Interviewer: What chemical problem does this site pose?

Designer: The target, a GST C-terminal domain-containing protein from Gammaproteobacteria, offers a largely helical patch of aliphatic and aromatic side chains, interspersed with acidic ones. A binder has to cover the greasy surface without leaving polar groups cut off from water or a partner. Every structure and change in binding here is computed, not measured.

Interviewer: The target sequence is: MFFEQYSHEPFIAVARFINKYLGLPAERIEEYHNLQSKGHKALSIMDKALVEHDYLVGNELTIADIALYAYTHVAEEGGFDLKLYPNIQAWCQRIREYSGYLDMI

The starting minibinder, 65 residues long, is: SIEGIVRLVIRLLEKYLRKNPGKDTKEVKKMKKKLEKALKAGDPKKMERIIMSPEFLYVADIQYQ

Mutations are always in the binder, and each variant is compared with the baseline, the best design so far. What about Tyr64→Phe, in helix 4?

Designer: The tyrosine rests against target Val57 and Ala64 and hydrogen-bonds to Thr62. The swap is predicted to be neutral, so tyrosine stays. Phenylalanine loses the hydrogen bond but keeps the packing and adds target Phe2, suggesting that the hydroxyl is dispensable.

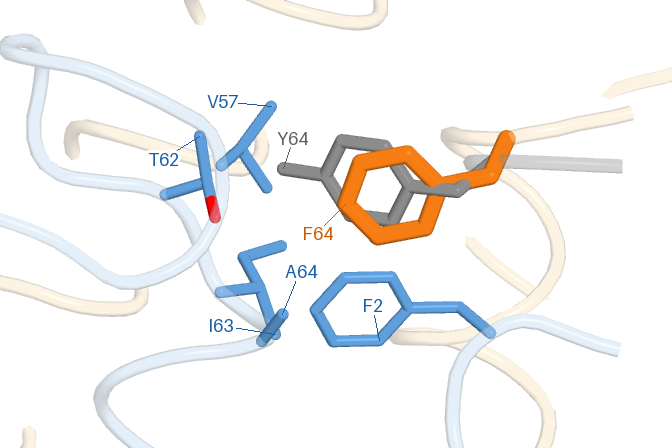
Tyr64→Phe, with the old side chain gray, the new one orange, and target residues including Phe2, Val57 and Thr62 blue. Only one of the repeated predictions is pictured each time, with dashes for its possible hydrogen bonds; a bond that most other predictions lack is treated as absent in the text.

Interviewer: And Arg7→Lys + Leu8→Ile, in helix 1?

Designer: Arg7 forms a salt bridge with target Asp103, while Leu8 meets target Leu61, Ile66, Tyr98 and Leu102. The pair is favored by the calculation and becomes the baseline. Lysine instead lies against target Leu102 and hydrogen-bonds to its backbone, isoleucine trades Leu61 for Ser99, and binder Arg11 now reaches Leu102 too. Better coverage of that leucine may help, though neither mutation can be credited alone.

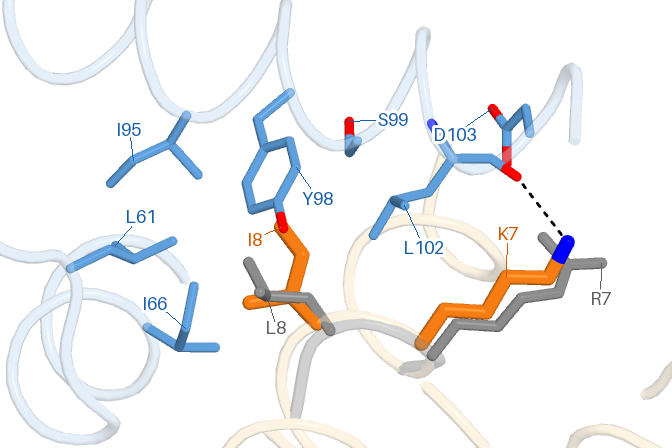
Arg7→Lys + Leu8→Ile, with target Ile66, Tyr98, Leu102 and Asp103.

Interviewer: What does Ala60→Ile do?

Designer: This helix 4 alanine sits against target Phe3 and Ile63. The mutation is predicted to be strongly deleterious and is dropped. No reliable bound arrangement emerges, so I can only infer that a branched side chain lacks room there.

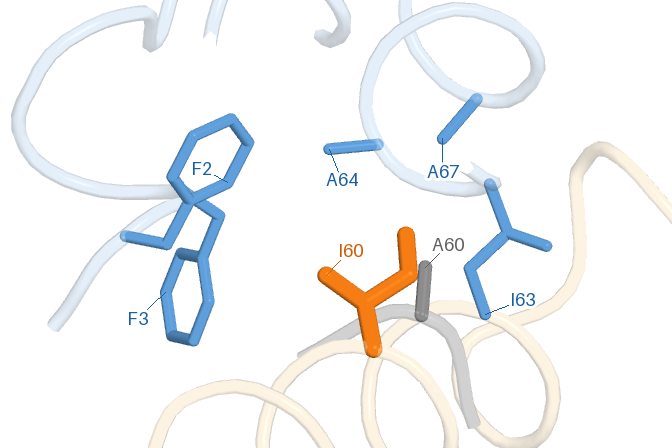
Ala60→Ile, with target Phe3, Ile63 and Ala64.

Interviewer: How about Leu57→Met + Ala60→Glu?

Designer: Leu57, also in helix 4, only grazes target Phe3, Glu9 and Ala67, and Ala60 has the contacts just described. This variant is disfavored by the calculation. Methionine meets target Glu9, Ala67 and Tyr71, glutamate exchanges Phe3 for Ala64, and binder Arg11 leaves target Leu102. A carboxylate against nonpolar surface probably costs more than the added packing returns.

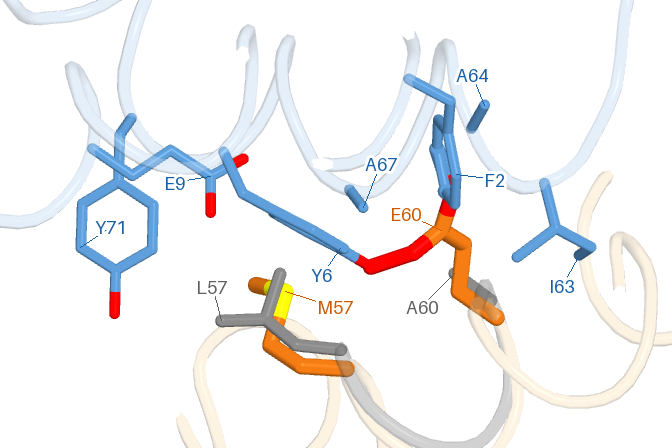
Leu57→Met + Ala60→Glu, with target Glu9, Ile63, Ala64 and Tyr71.

Interviewer: And Glu3→Arg + Leu57→Gln?

Designer: Glu3, in helix 1, holds its negative charge near target Asp103, while Leu57 makes its glancing contacts. The combination is predicted to be beneficial and is carried forward. Arginine forms a salt bridge with Asp103 and bonds to its backbone, and glutamine lies on target Phe3, although binder Ser1 and Gly4 lose backbone hydrogen bonds to Asp103. Turning repulsion into attraction is a plausible reason, but the mutations are not separated.

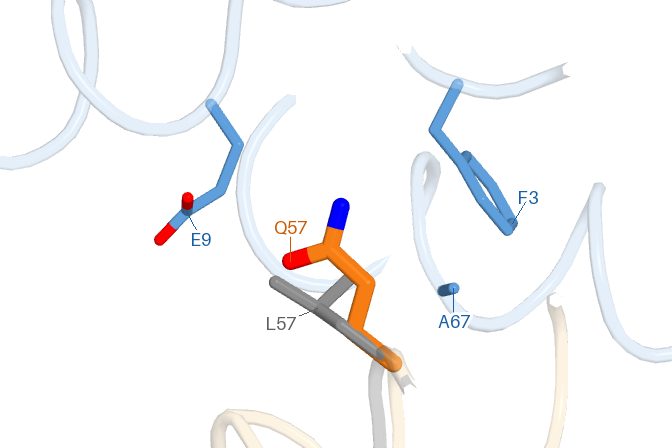
Leu57→Gln, with target Phe3, Glu9 and Ala67.

Interviewer: What happens with Phe56→Tyr + Ala60→Ser?

Designer: Phe56, in helix 4, covers target Ile63, Ile66 and Ala67, and Ala60 touches target Phe3 and Ile63. The added hydroxyls are predicted to be deleterious together. Tyrosine keeps the packing and bonds to the Ile63 backbone, but serine loses Phe3, and binder Met52 loses its backbone hydrogen bond to target Tyr71. Burying polar groups here may not repay their loss of water.

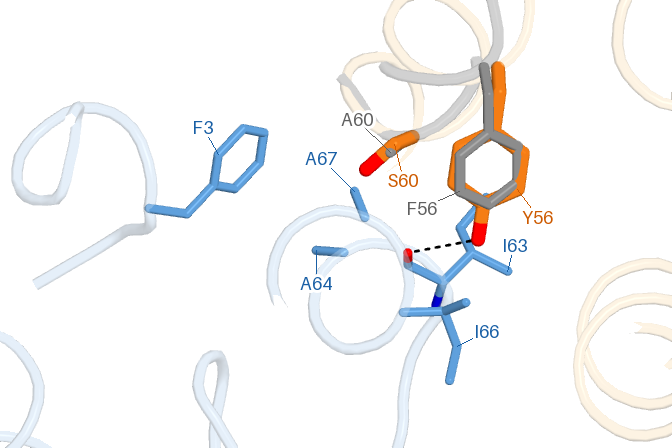
Phe56→Tyr + Ala60→Ser, with target Phe3, Ile63, Ile66 and Ala67.

Interviewer: What of Ile5→Thr + Asp61→Ile?

Designer: Ile5, in helix 1, contacts target Tyr69 and Ser99, and Asp61, in helix 4, contacts target Phe3. The result is predicted to be neutral, leaving the baseline unchanged. Threonine gives up Tyr69 but hydrogen-bonds to Ser99, as does the backbone of binder Ser1. The new isoleucine keeps Phe3, while binder Ala60 loses it. Gains and losses may cancel.

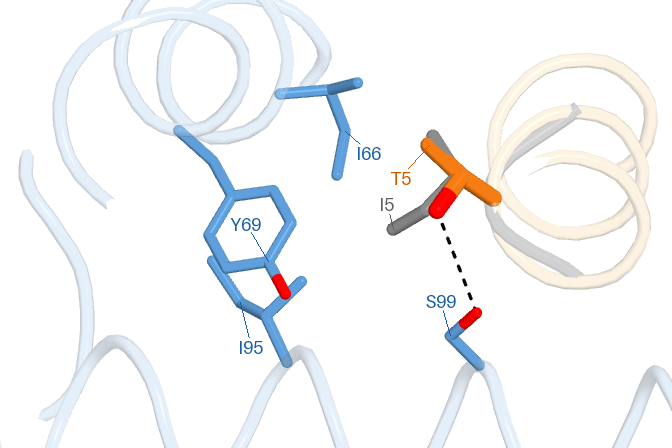
Ile5→Thr, with target Tyr69 and Ser99.

Interviewer: And Gly4→Leu + Leu12→Ile, both in helix 1?

Designer: Gly4 just brushes target Ser99, Leu102 and Asp103, and Leu12 lies across target Leu61, Thr62 and Ile63. This pair is heavily disfavored by the calculation, with no dependable complex to inspect. Leucine may not fit where glycine did, or isoleucine's branching may spoil the fit at position 12.

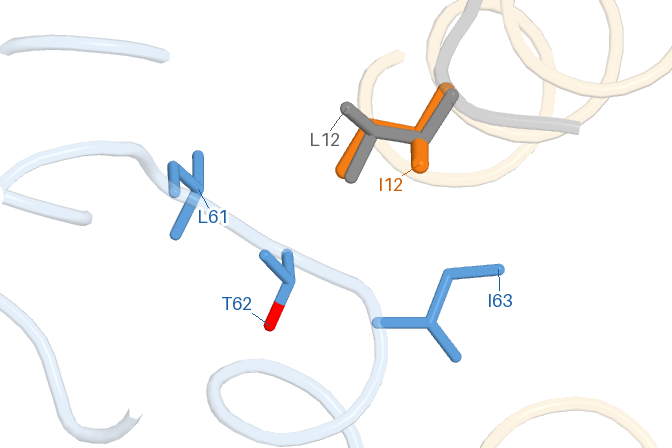
Leu12→Ile, with target Leu61, Thr62 and Ile63.

Interviewer: How does Gln57→Met fare?

Designer: The glutamine touches target Phe3. Methionine is predicted to be neutral and is not adopted, although it adds target Ala67. Its tolerance here hints that glutamate at binder position 60 was the trouble in the earlier pairing, though the background differs.

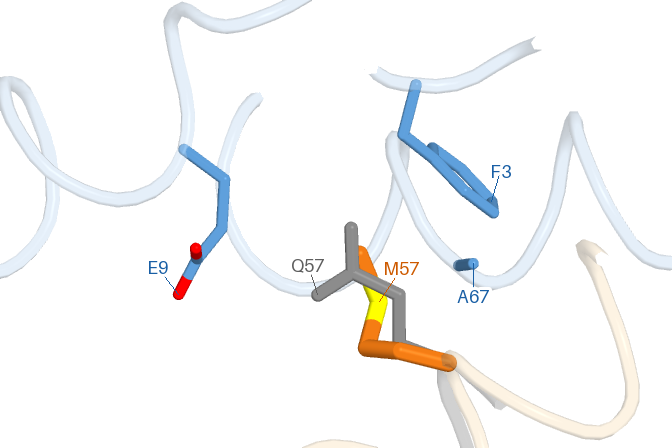
Gln57→Met, with target Phe3, Glu9 and Ala67.

Interviewer: And Asn20→His?

Designer: Asn20 lies in a loop with no lasting target contact. The calculation is indifferent, and the baseline stands. Histidine finds no steady partner either, presumably because it is too far from the interface.

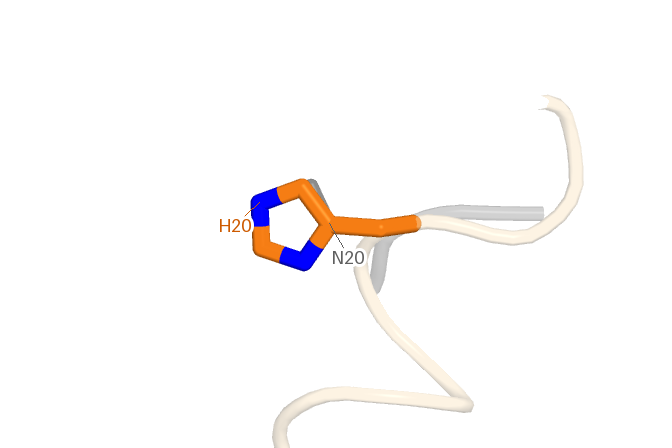
Asn20→His, with no target residue close enough to draw.

Interviewer: What about Met52→Arg, in helix 3?

Designer: Methionine rests on target Ala70 and Tyr71, and its backbone hydrogen-bonds to Tyr71. The change is predicted to be neutral, so methionine remains. Arginine still lies against Tyr71 and bonds to the Ala70 backbone instead, perhaps an even trade.

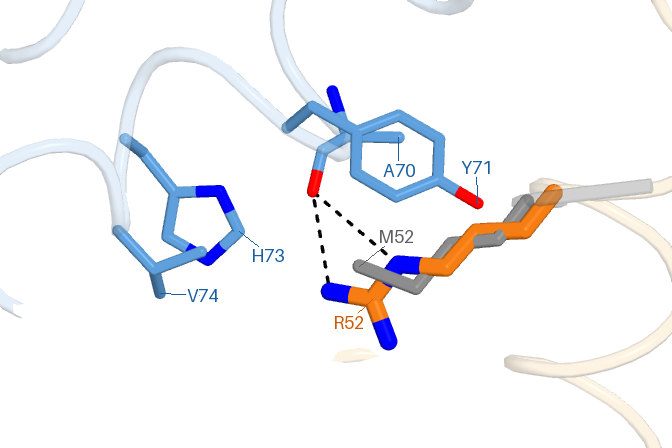
Met52→Arg, with target Ala70 and Tyr71.

Interviewer: And Val9→Ala, in helix 1?

Designer: Valine presses against target Ile63 and Ile66. Alanine is favored by the calculation and joins the baseline. It hardly reaches either isoleucine, so contacts alone do not explain the gain. Possibly the smaller side chain lets its neighbors settle more comfortably.

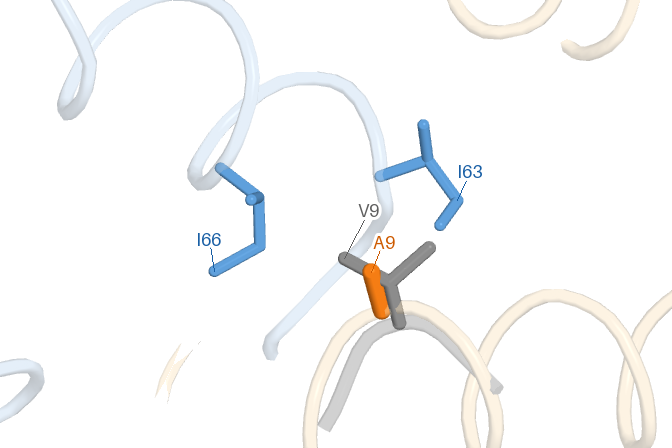
Val9→Ala, with target Ile63 and Ile66.

Interviewer: What does Ile5→Thr + Phe56→Leu do?

Designer: Ile5 still meets target Tyr69 and Ser99, and Phe56 covers target Ile63, Ile66 and Ala67. Together the mutations are predicted to be beneficial, and both are kept. Threonine and binder Ser1 again gain hydrogen bonds to target Ser99, leucine retains Ile63 and Ala67, and binder Arg11 bonds to target Tyr98. Since threonine appeared in a neutral pair before, the gain may depend on the leucine or on the changed background.

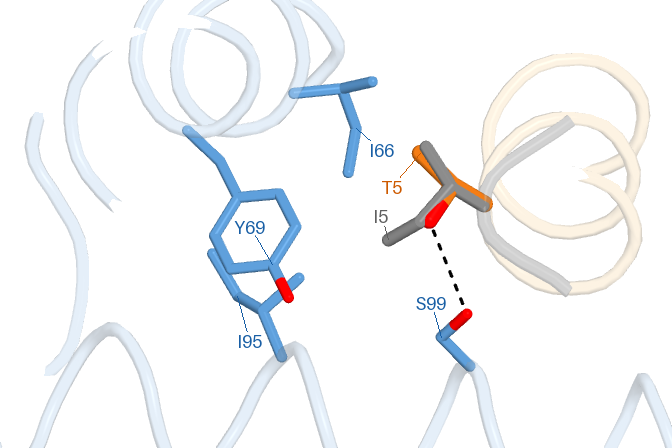
Ile5→Thr, with target Ile66, Tyr69 and Ser99.

Interviewer: And Gln57→Leu + Asp61→Lys?

Designer: Both old residues touch target Phe3, and the aspartate also reaches Met1. The variant is predicted to be neutral and is set aside. Leucine adds target Glu9, while lysine keeps only Phe3. Elsewhere, contacts come and go: binder Ile51 gains target Ala70, for example, and binder Gln63 loses target Ile63. These two positions seem fairly permissive.

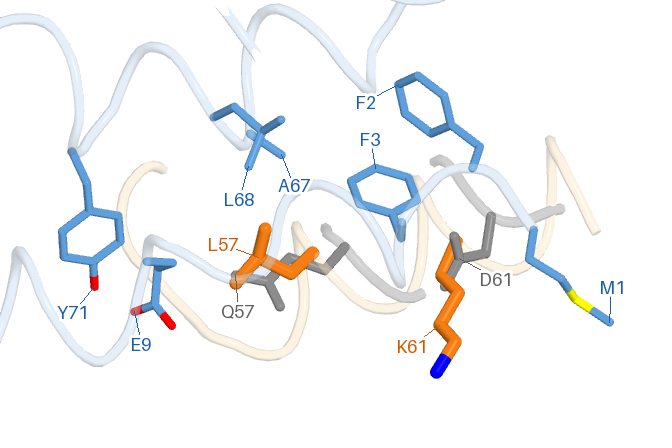
Gln57→Leu + Asp61→Lys, with target Met1, Phe3 and Glu9.

Interviewer: How about Ile8→Trp + Leu13→Phe, in helix 1?

Designer: Ile8 sits among target Ile66, Tyr98, Ser99 and Leu102, and Leu13 touches target Ile63. The aromatic pair is strongly disfavored by the calculation. Tryptophan adds target Leu61 and Ile95, and phenylalanine keeps Ile63, but binder Thr5 and Arg11 lose their hydrogen bonds to target Ser99 and Tyr98. The extra bulk may push the helix out of position.

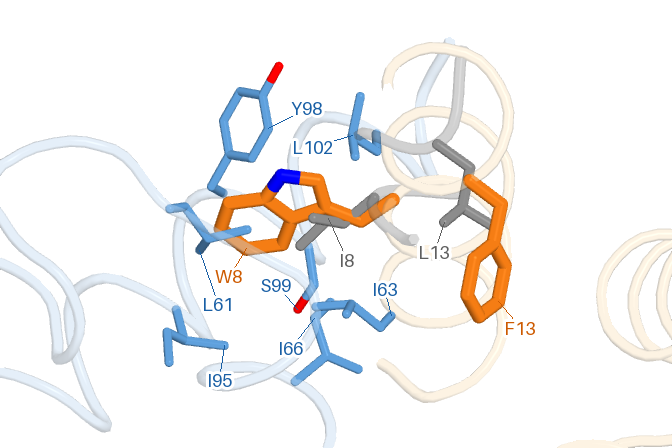
Ile8→Trp + Leu13→Phe, with target Leu61, Ile63, Ile95 and Tyr98.

Interviewer: And Ala9→Ile + Arg11→Tyr, in the same helix?

Designer: Ala9 skims target Ile63 and Ile66, while Arg11 bonds to target Tyr98 and lies on Leu102. This variant is predicted to be severely deleterious. The new isoleucine packs against both target isoleucines, but the tyrosine scarcely reaches Tyr98. Crowding at position 9 would agree with alanine outdoing valine, though losing arginine's contacts could matter as much.

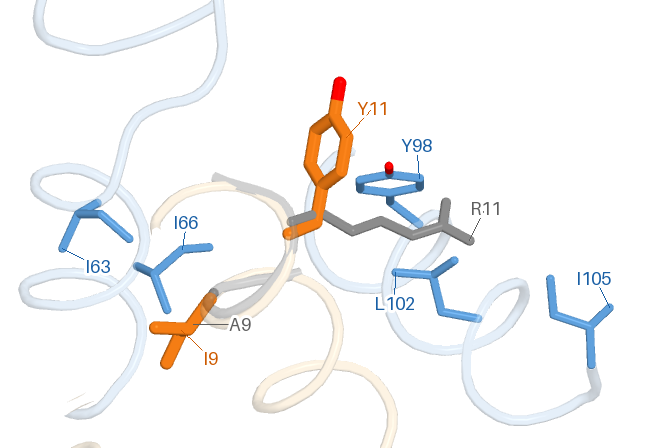
Ala9→Ile + Arg11→Tyr, with target Ile63, Ile66, Tyr98 and Leu102.

Interviewer: What happens with Ile51→Tyr + Tyr64→Ser?

Designer: Ile51, in helix 3, touches target Ile66, and Tyr64 now covers target Phe2, Val57 and Ala64. The pair is disfavored by the calculation. The new tyrosine adds target Ala70, and binder Gly4 and Thr5 gain contacts, but serine retains only a faint touch on target Phe2. Losing the ring is a likely cost, given that phenylalanine was tolerated there.

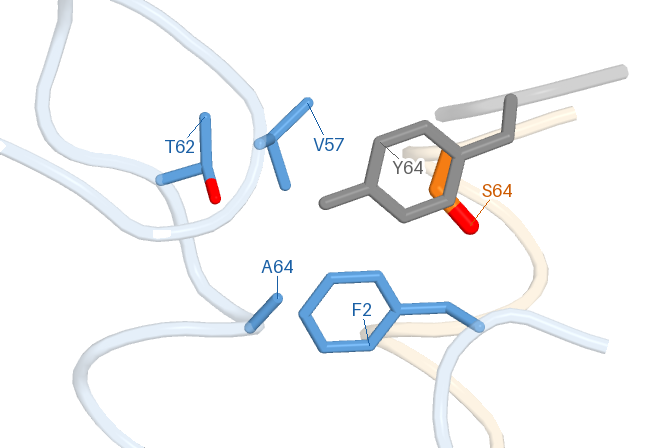
Tyr64→Ser, with target Phe2, Val57 and Ala64.

Interviewer: Which design comes out best overall?

Designer: It carries Glu3→Arg + Ile5→Thr + Arg7→Lys + Leu8→Ile + Val9→Ala + Phe56→Leu + Leu57→Gln. It is strongly favored over the start by the calculation, and its interface is confidently predicted. Its sequence is: SIRGTVKIAIRLLEKYLRKNPGKDTKEVKKMKKKLEKALKAGDPKKMERIIMSPELQYVADIQYQ

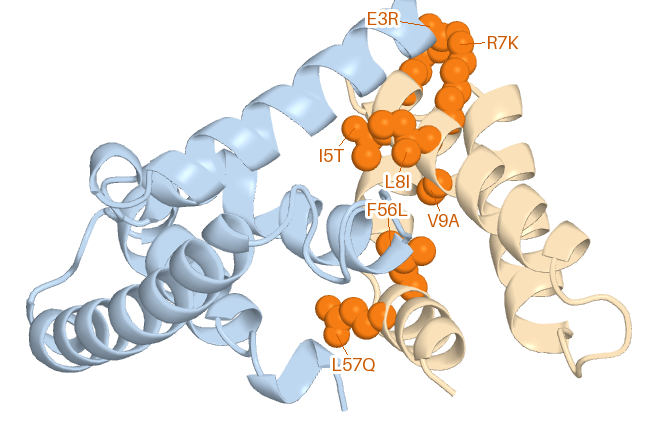
The final complex, with the target pale blue, the binder pale orange and side chains that differ from the start as orange spheres.

Interviewer: So what does this target want from a binder?

Designer: The predictions favor moderately sized nonpolar side chains over the target surface around Ile63, Ile66 and Ala67, supplied by binder Ile8, Leu12, Leu13 and Leu56, with small alanines at positions 9 and 60. An aromatic ring at binder position 64 covers target Phe2 and Val57, and a long side chain at binder position 52 covers target Tyr71.

Along helix 1, the favored design has polar partners for the target: arginine at position 3 for Asp103, threonine at 5 for Ser99, lysine at 7 for the Leu102 backbone and arginine at 11 for Tyr98. Binder Lys15, never varied, pairs with target Glu60. Binder positions 57 and 61 allow more choice.

The predictions argue against bulk at binder positions 9 and 60. Less certainly, because the evidence comes from paired mutations, they discourage a polar residue at 60, an acid at 3, a large residue at 4, aromatics at 8, 11 and 13, and removal of the ring at 64. They favor a close fit with matched polar groups over simply touching more of the target.